Side-chain choices in a minibinder against a DUF2116 protein

The target is a DUF2116 family Zn-ribbon domain-containing protein. Its binding site is a patch of strands and adjoining loops, mixing hydrophobic side chains with hydroxyl groups and charges.

Target sequence: MDRACPECGDKIIGRADKKYCSSSCRNSHNNSQNKDSKNMMRNINNRLRKNYRILEKLNPEEKTKTTKAKLNAAGFDFNYFTSIYTTKAGTIYYFIYDQGYLPLDGDFYALVKRKN

The binder is a 68-residue minibinder that meets this site with two helices.

Starting sequence: DLSKYSGPVLRIIRIYQRRISALADIIIYLYFALDASGGDKAIRRRLQRVKKIYRRVRRRAQRVKDNN

Structures and outcomes here are computed rather than measured, with each effect on binding judged from a predicted interface. Every variant carries mutations in the binder and is built from, and compared with, the reference, meaning the best design so far.

Q: On helix 1, L34 rests against target A89, and D35 hydrogen-bonds to target T87, T91 and Y93. Is L34->E + D35->N predicted to bind worse than the reference?

A: Yes, far worse. The binder has no reliable placement. Adding a charge beside target A89 or removing one from the hydroxyl cluster could be responsible.

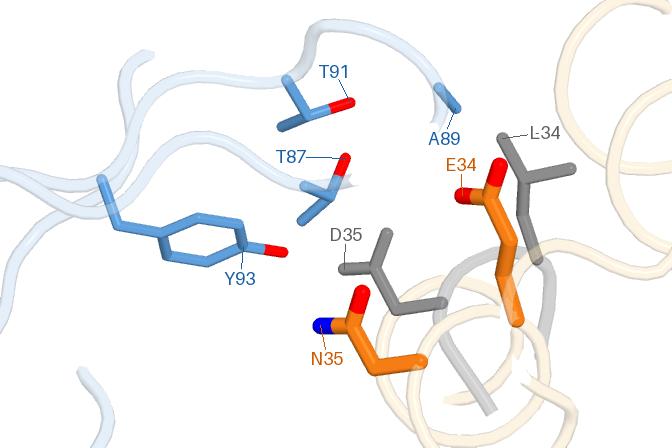
L34->E + D35->N near target T87, A89, T91 and Y93, with old side chains gray, new ones orange and target residues blue. In every panel, a dashed line is a polar contact in that particular model; the text counts only contacts that most of the models share.

Q: F32, on helix 1, lies against target K63 and V112. What is the computed verdict on F32->I?

A: Strongly detrimental, leaving the pose uncertain. Isoleucine is hydrophobic too, but it is shorter and branches near the backbone, so it probably fills the ring's space poorly.

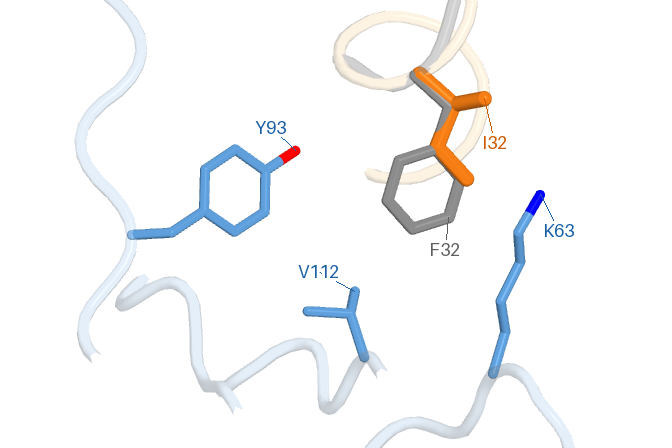
F32->I laid onto the reference pose, beside target K63, Y93 and V112.

Q: G39, in the binder's loop, only grazes target A89. Would ordering G39->D be expected to give me a better binder?

A: No, an equivalent one, so the reference stays. The aspartate makes fuller contact with target A89, but a charged group presumably gains little from a methyl.

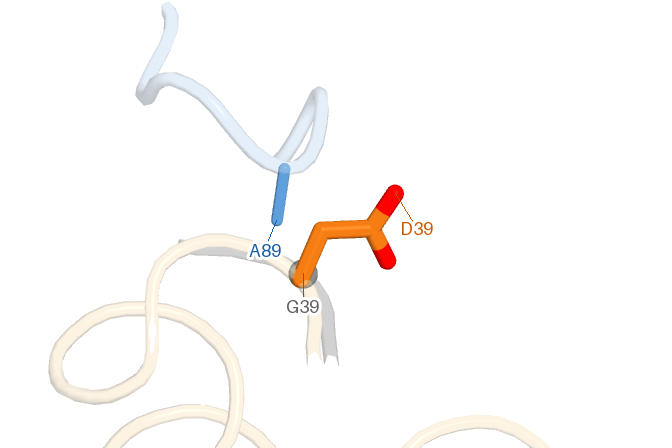
G39->D beside target A89.

Q: On helix 1, S21 hydrogen-bonds to target K65, partly through backbone, while D35 bonds to the target's hydroxyl cluster. Which direction does predicted binding move with S21->A + D35->L?

A: Downward, with no dependable pose. Both mutations remove hydrogen-bonding side chains, a plausible cost that cannot be divided between them.

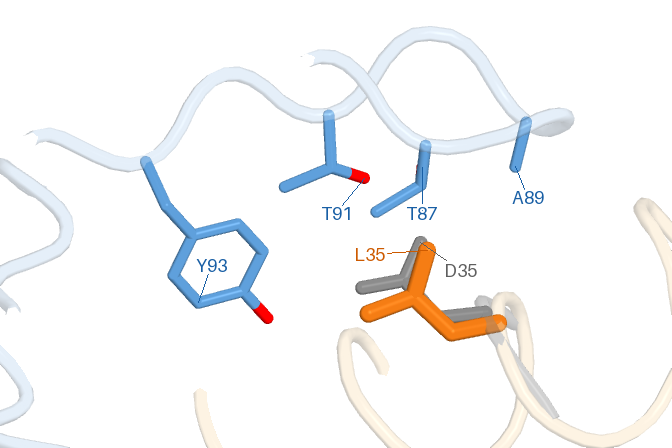
D35->L laid onto the reference pose, near target T87, T91 and Y93.

Q: A24 on helix 1 touches target F108, and R55 on helix 2 forms a salt bridge with target D105. With A24->L + R55->E, does the modelled binder become less sticky?

A: Yes, less sticky, and its placement is unclear. Leucine may crowd a snug spot, and glutamate may repel target D105.

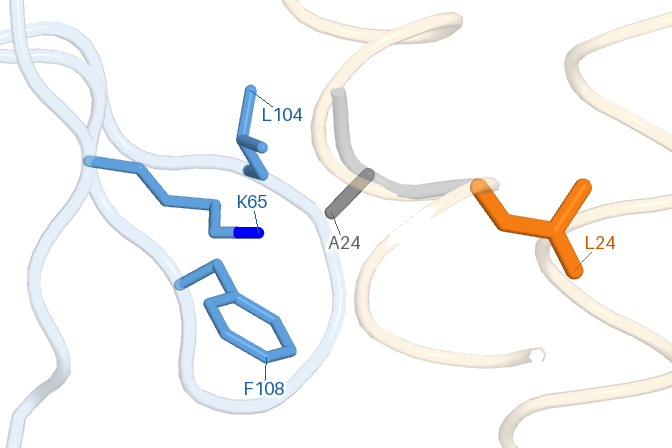
A24->L overlaid on the reference pose, near target K65, L104 and F108.

Q: Y54, on helix 2, leans on target D105 and F108 and hydrogen-bonds to the former's backbone. Is Y54->R predicted to bind worse than the reference?

A: Yes, worse. No trustworthy pose emerges. Arginine can donate hydrogen bonds, but its flexible chain probably replaces the aromatic contact poorly.

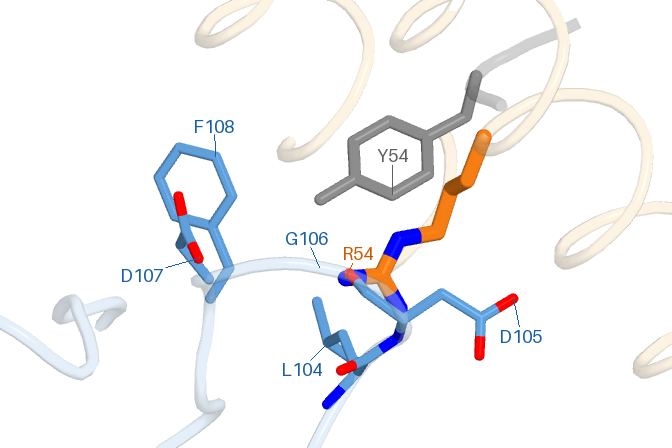
Y54->R overlaid on the reference pose, near target D105, G106 and F108.

Q: D35 hydrogen-bonds to target T87, T91 and Y93. What is the computed verdict on D35->I alone?

A: Strongly detrimental, with no settled pose. Isoleucine cannot accept hydrogen bonds, so it would likely leave those hydroxyls covered but unpartnered.

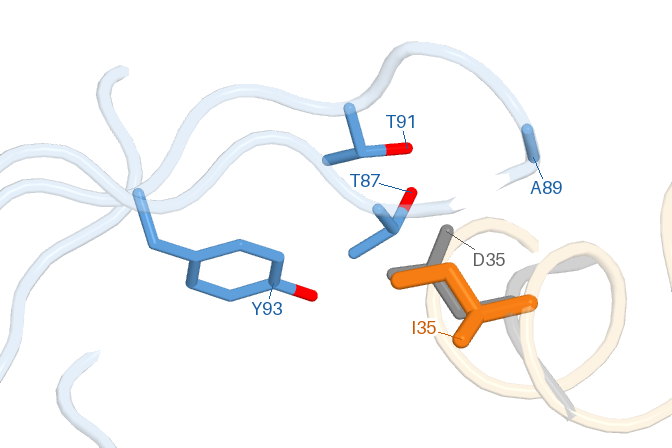
D35->I laid onto the reference pose, near target T87, T91 and Y93.

Q: A24 touches target F108, and I28, a helical turn along, sits among target K65, L104 and A110. Would ordering A24->V + I28->W be expected to give me a better binder?

A: No, a worse one, whose position is uncertain. Both side chains grow, suggesting overcrowding at the center of the interface, though either could be responsible.

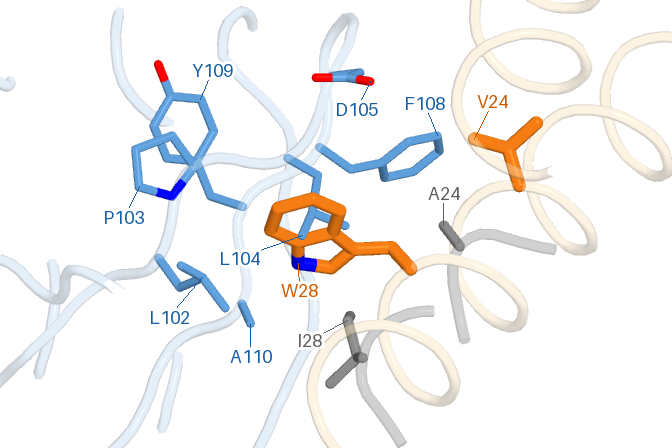
A24->V + I28->W overlaid on the reference pose, near target L104, F108 and A110.

Q: S21 hydrogen-bonds to target K65, and its helix 1 neighbor D25 forms a salt bridge with that lysine. Which direction does predicted binding move with S21->W + D25->F?

A: Nowhere; it stays about flat, and the reference stands. However, the binder sits differently, and neither new ring keeps a consistent target contact. The tie therefore says little about aromatics beside target K65.

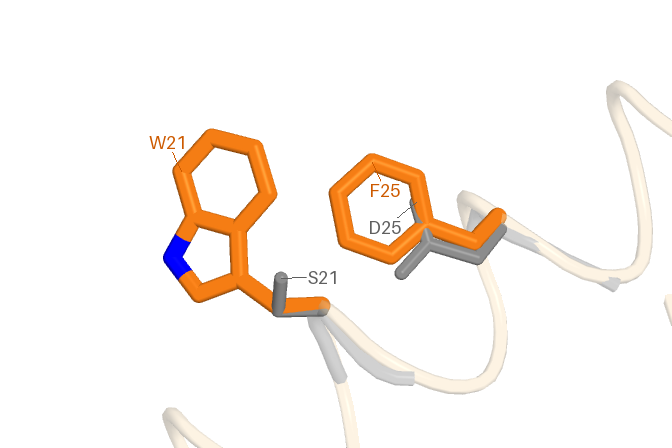
S21->W + D25->F, with the old binder laid onto the new pose.

Q: D35 engages the target's hydroxyl cluster from late in helix 1. With D35->P, does the modelled binder become less sticky?

A: Yes, less sticky, and it cannot be placed reliably. Proline removes the carboxylate and may also distort the helix.

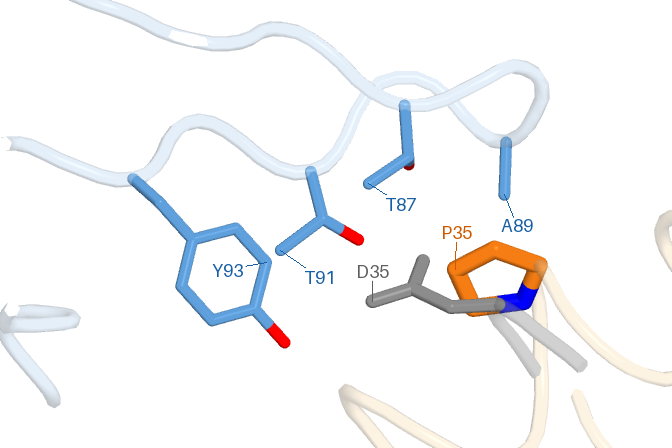
D35->P laid onto the reference pose, near target T87, T91 and Y93.

Q: F32 contacts target K63 and V112, while K51 on helix 2 just brushes target D105. Is F32->L + K51->R predicted to bind worse than the reference?

A: No, they're comparable, and neither mutation is kept. Leucine retains target K63 but loses V112. Binder R51 forms a salt bridge with target D105, and binder R55 now also presses against that aspartate. The gains may offset the loss.

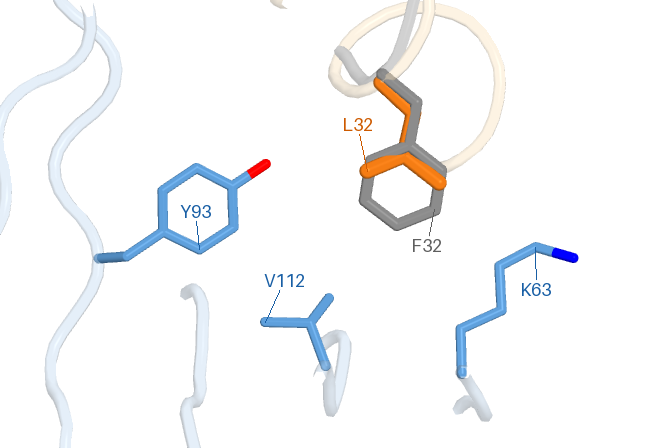
F32->L beside target K63, Y93 and V112.

Q: Loop residue G39 skims target A89. What is the computed verdict on G39->F?

A: Detrimental, with the pose in doubt. Since aspartate is tolerated here, the ring's bulk is a likelier problem than the loss of glycine's flexibility.

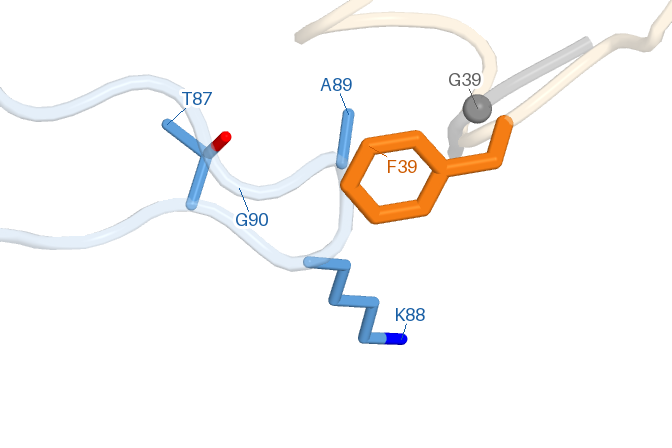
G39->F overlaid on the reference pose, near target T87, K88, A89 and G90.

Q: S21 hydrogen-bonds to target K65, and L34 meets target A89. Would ordering S21->I + L34->W be expected to give me a better binder?

A: No, a much worse one, with no clear docking position. Losing the serine hydroxyl may hurt, as may pushing a large indole against the target's loop.

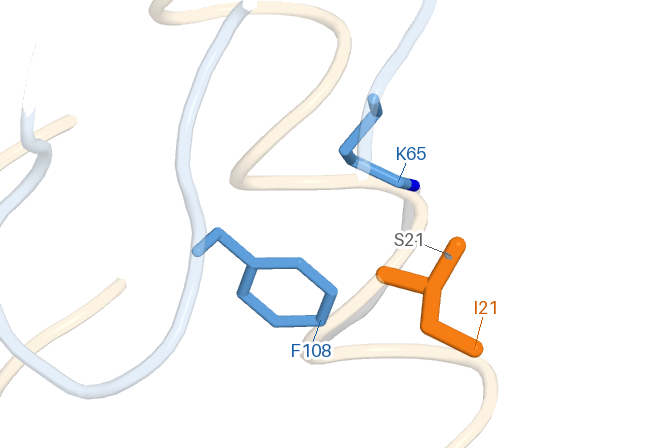
S21->I laid onto the reference pose, beside target K65 and F108.

Q: D35 bonds to target T87, T91 and Y93. Which direction does predicted binding move with D35->Y?

A: It stays roughly flat, so the reference is unchanged. The binder adopts another pose, in which the tyrosine has no lasting target contact. It does not appear to take over the aspartate's role.

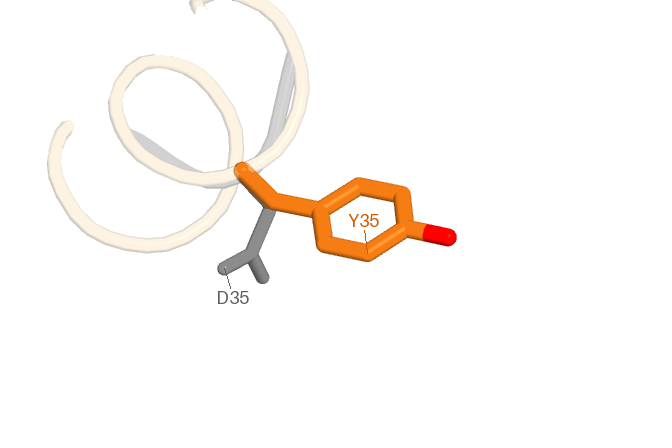
D35->Y, with the old binder laid onto the new pose.

Q: I20, on helix 1, rests against target F108. With I20->L, does the modelled binder become less sticky?

A: No, it becomes much stickier, and this variant is the new reference. Leucine itself only grazes target F108, but packing appears elsewhere: binder S21 against target F108, binder D25 against target K65, and binder R58 against target G106. Moving the branch away from the backbone may let the helices settle more closely.

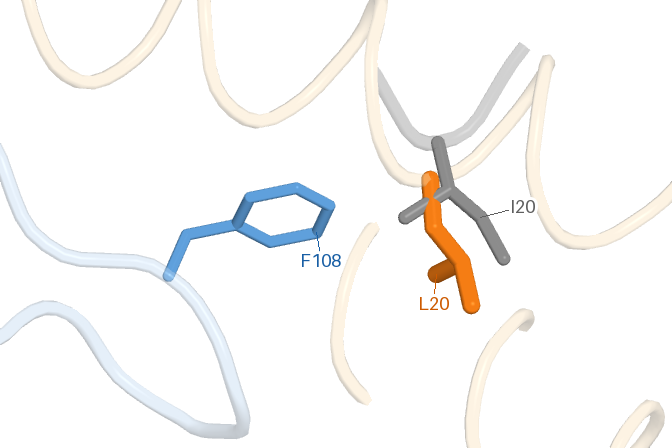
I20->L beside target F108.

Q: L20 now lightly touches target F108. Is L20->M predicted to bind worse than the reference?

A: No, they're comparable, and leucine stays. Methionine makes similarly slight contact. Neither branches at its first side-chain carbon, supporting the idea that isoleucine's shape is a hindrance here.

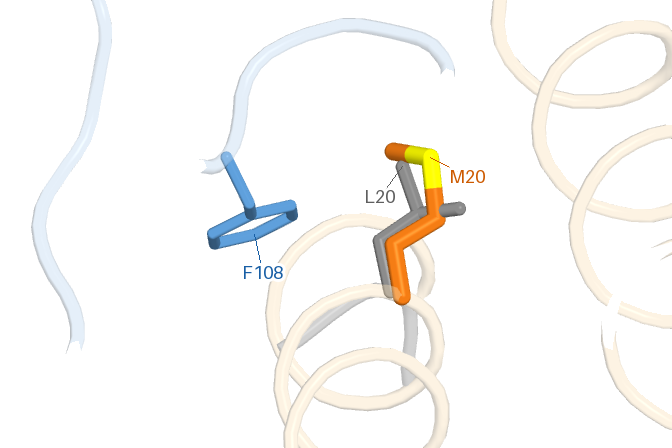
L20->M beside target F108.

Q: D25 lies against target K65 and pairs with its charge, while D35 bonds to the target's hydroxyl cluster. What is the computed verdict on D25->N + D35->A?

A: Strongly detrimental, without a credible pose. Removing both carboxylates probably weakens separate polar anchors, though their shares are unknown.

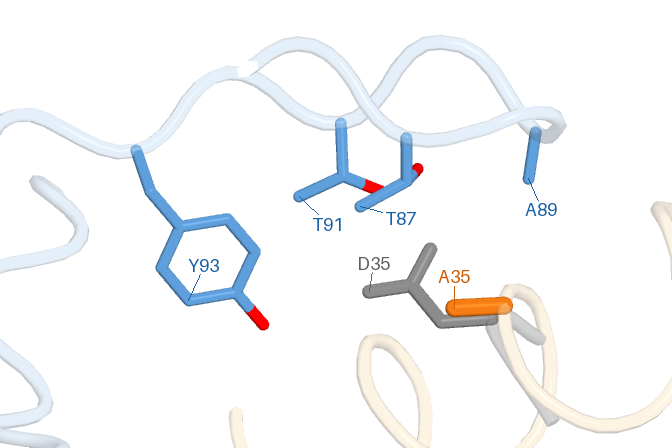
D35->A overlaid on the reference pose, near target T87, T91 and Y93.

Q: I28 sits among target K65, L104 and A110, while K52 on helix 2 has no regular target contact. Would ordering I28->M + K52->R be expected to give me a better binder?

A: Yes, a better one, and both mutations join the reference. Methionine keeps the same partners, and arginine still lacks a consistent one. Binder Y54 gains contact with target G106 as binder R58 loses it. Flexible methionine may fit the patch better, but the contacts do not clearly explain the gain, and neither mutation is tested alone.

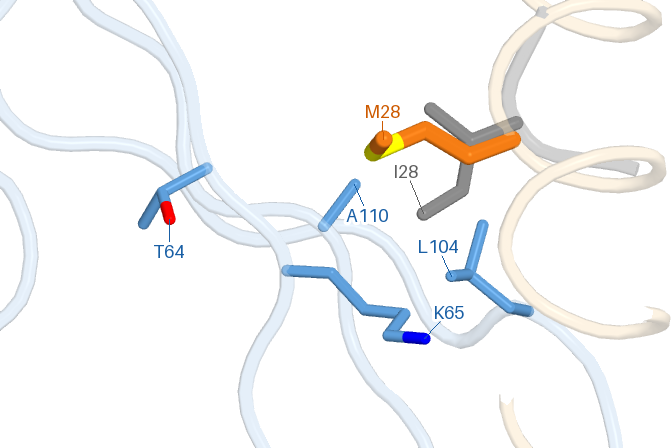
I28->M among target T64, K65, L104 and A110.

Q: F32 contacts target K63 and V112, and G38 in the binder's loop brushes target A89. Which direction does predicted binding move with F32->Q + G38->S?

A: Downward. Glutamine keeps target K63 but loses V112, while serine only skims target K88 and A89. Lost hydrophobic contact is a likely cause, although the loop mutation may contribute.

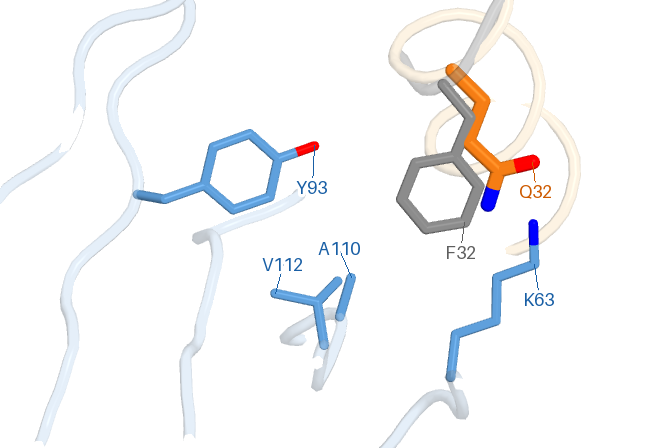
F32->Q near target K63, Y93, A110 and V112.

The best design overall carries I20->L + I28->M + K52->R. It is predicted to bind far better than the start, and its interface is modelled with confidence.

Final sequence: DLSKYSGPVLRIIRIYQRRLSALADIIMYLYFALDASGGDKAIRRRLQRVKRIYRRVRRRAQRVKDNN

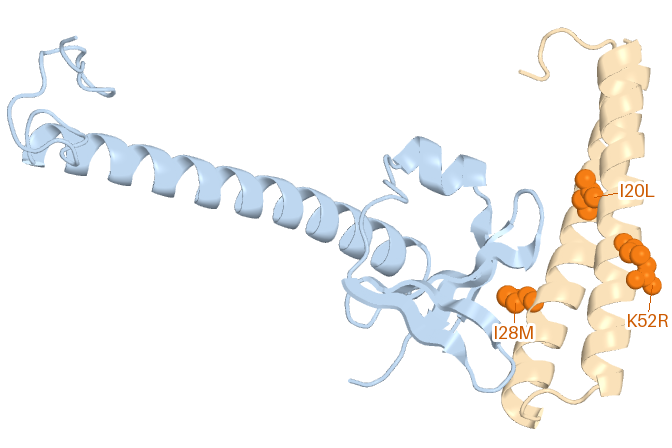
The final complex, with the target pale blue, the binder pale orange and side chains that differ from the start as orange spheres.

The predictions favor a hydrophobic face on helix 1 between polar anchors. Binder A24, I27, M28, Y31 and F32 cover target F108, L104, A110, L102 and V112, while binder L34 meets target A89. Phenylalanine is favored at 32, with leucine tolerated alongside R51. Methionine at 28 does well together with R52, and position 20 prefers leucine or methionine to isoleucine.

For the anchors, they favor binder S21 and D25 facing target K65, and binder D35 facing target T87, T91 and Y93. On helix 2, R44 bonds to the backbone of target A89, aromatic Y54 lies along target D105 to F108, and positive R55 pairs with target D105.

They argue against isoleucine at binder positions 32 and 35, proline at 35, phenylalanine at 39 and arginine at 54. Paired mutations suggest, less firmly, avoiding extra bulk at 24, tryptophan at 28 or 34, and negative charge at 34 or 55. Aromatics replacing the helix 1 anchors merely tie, and do so in a different pose.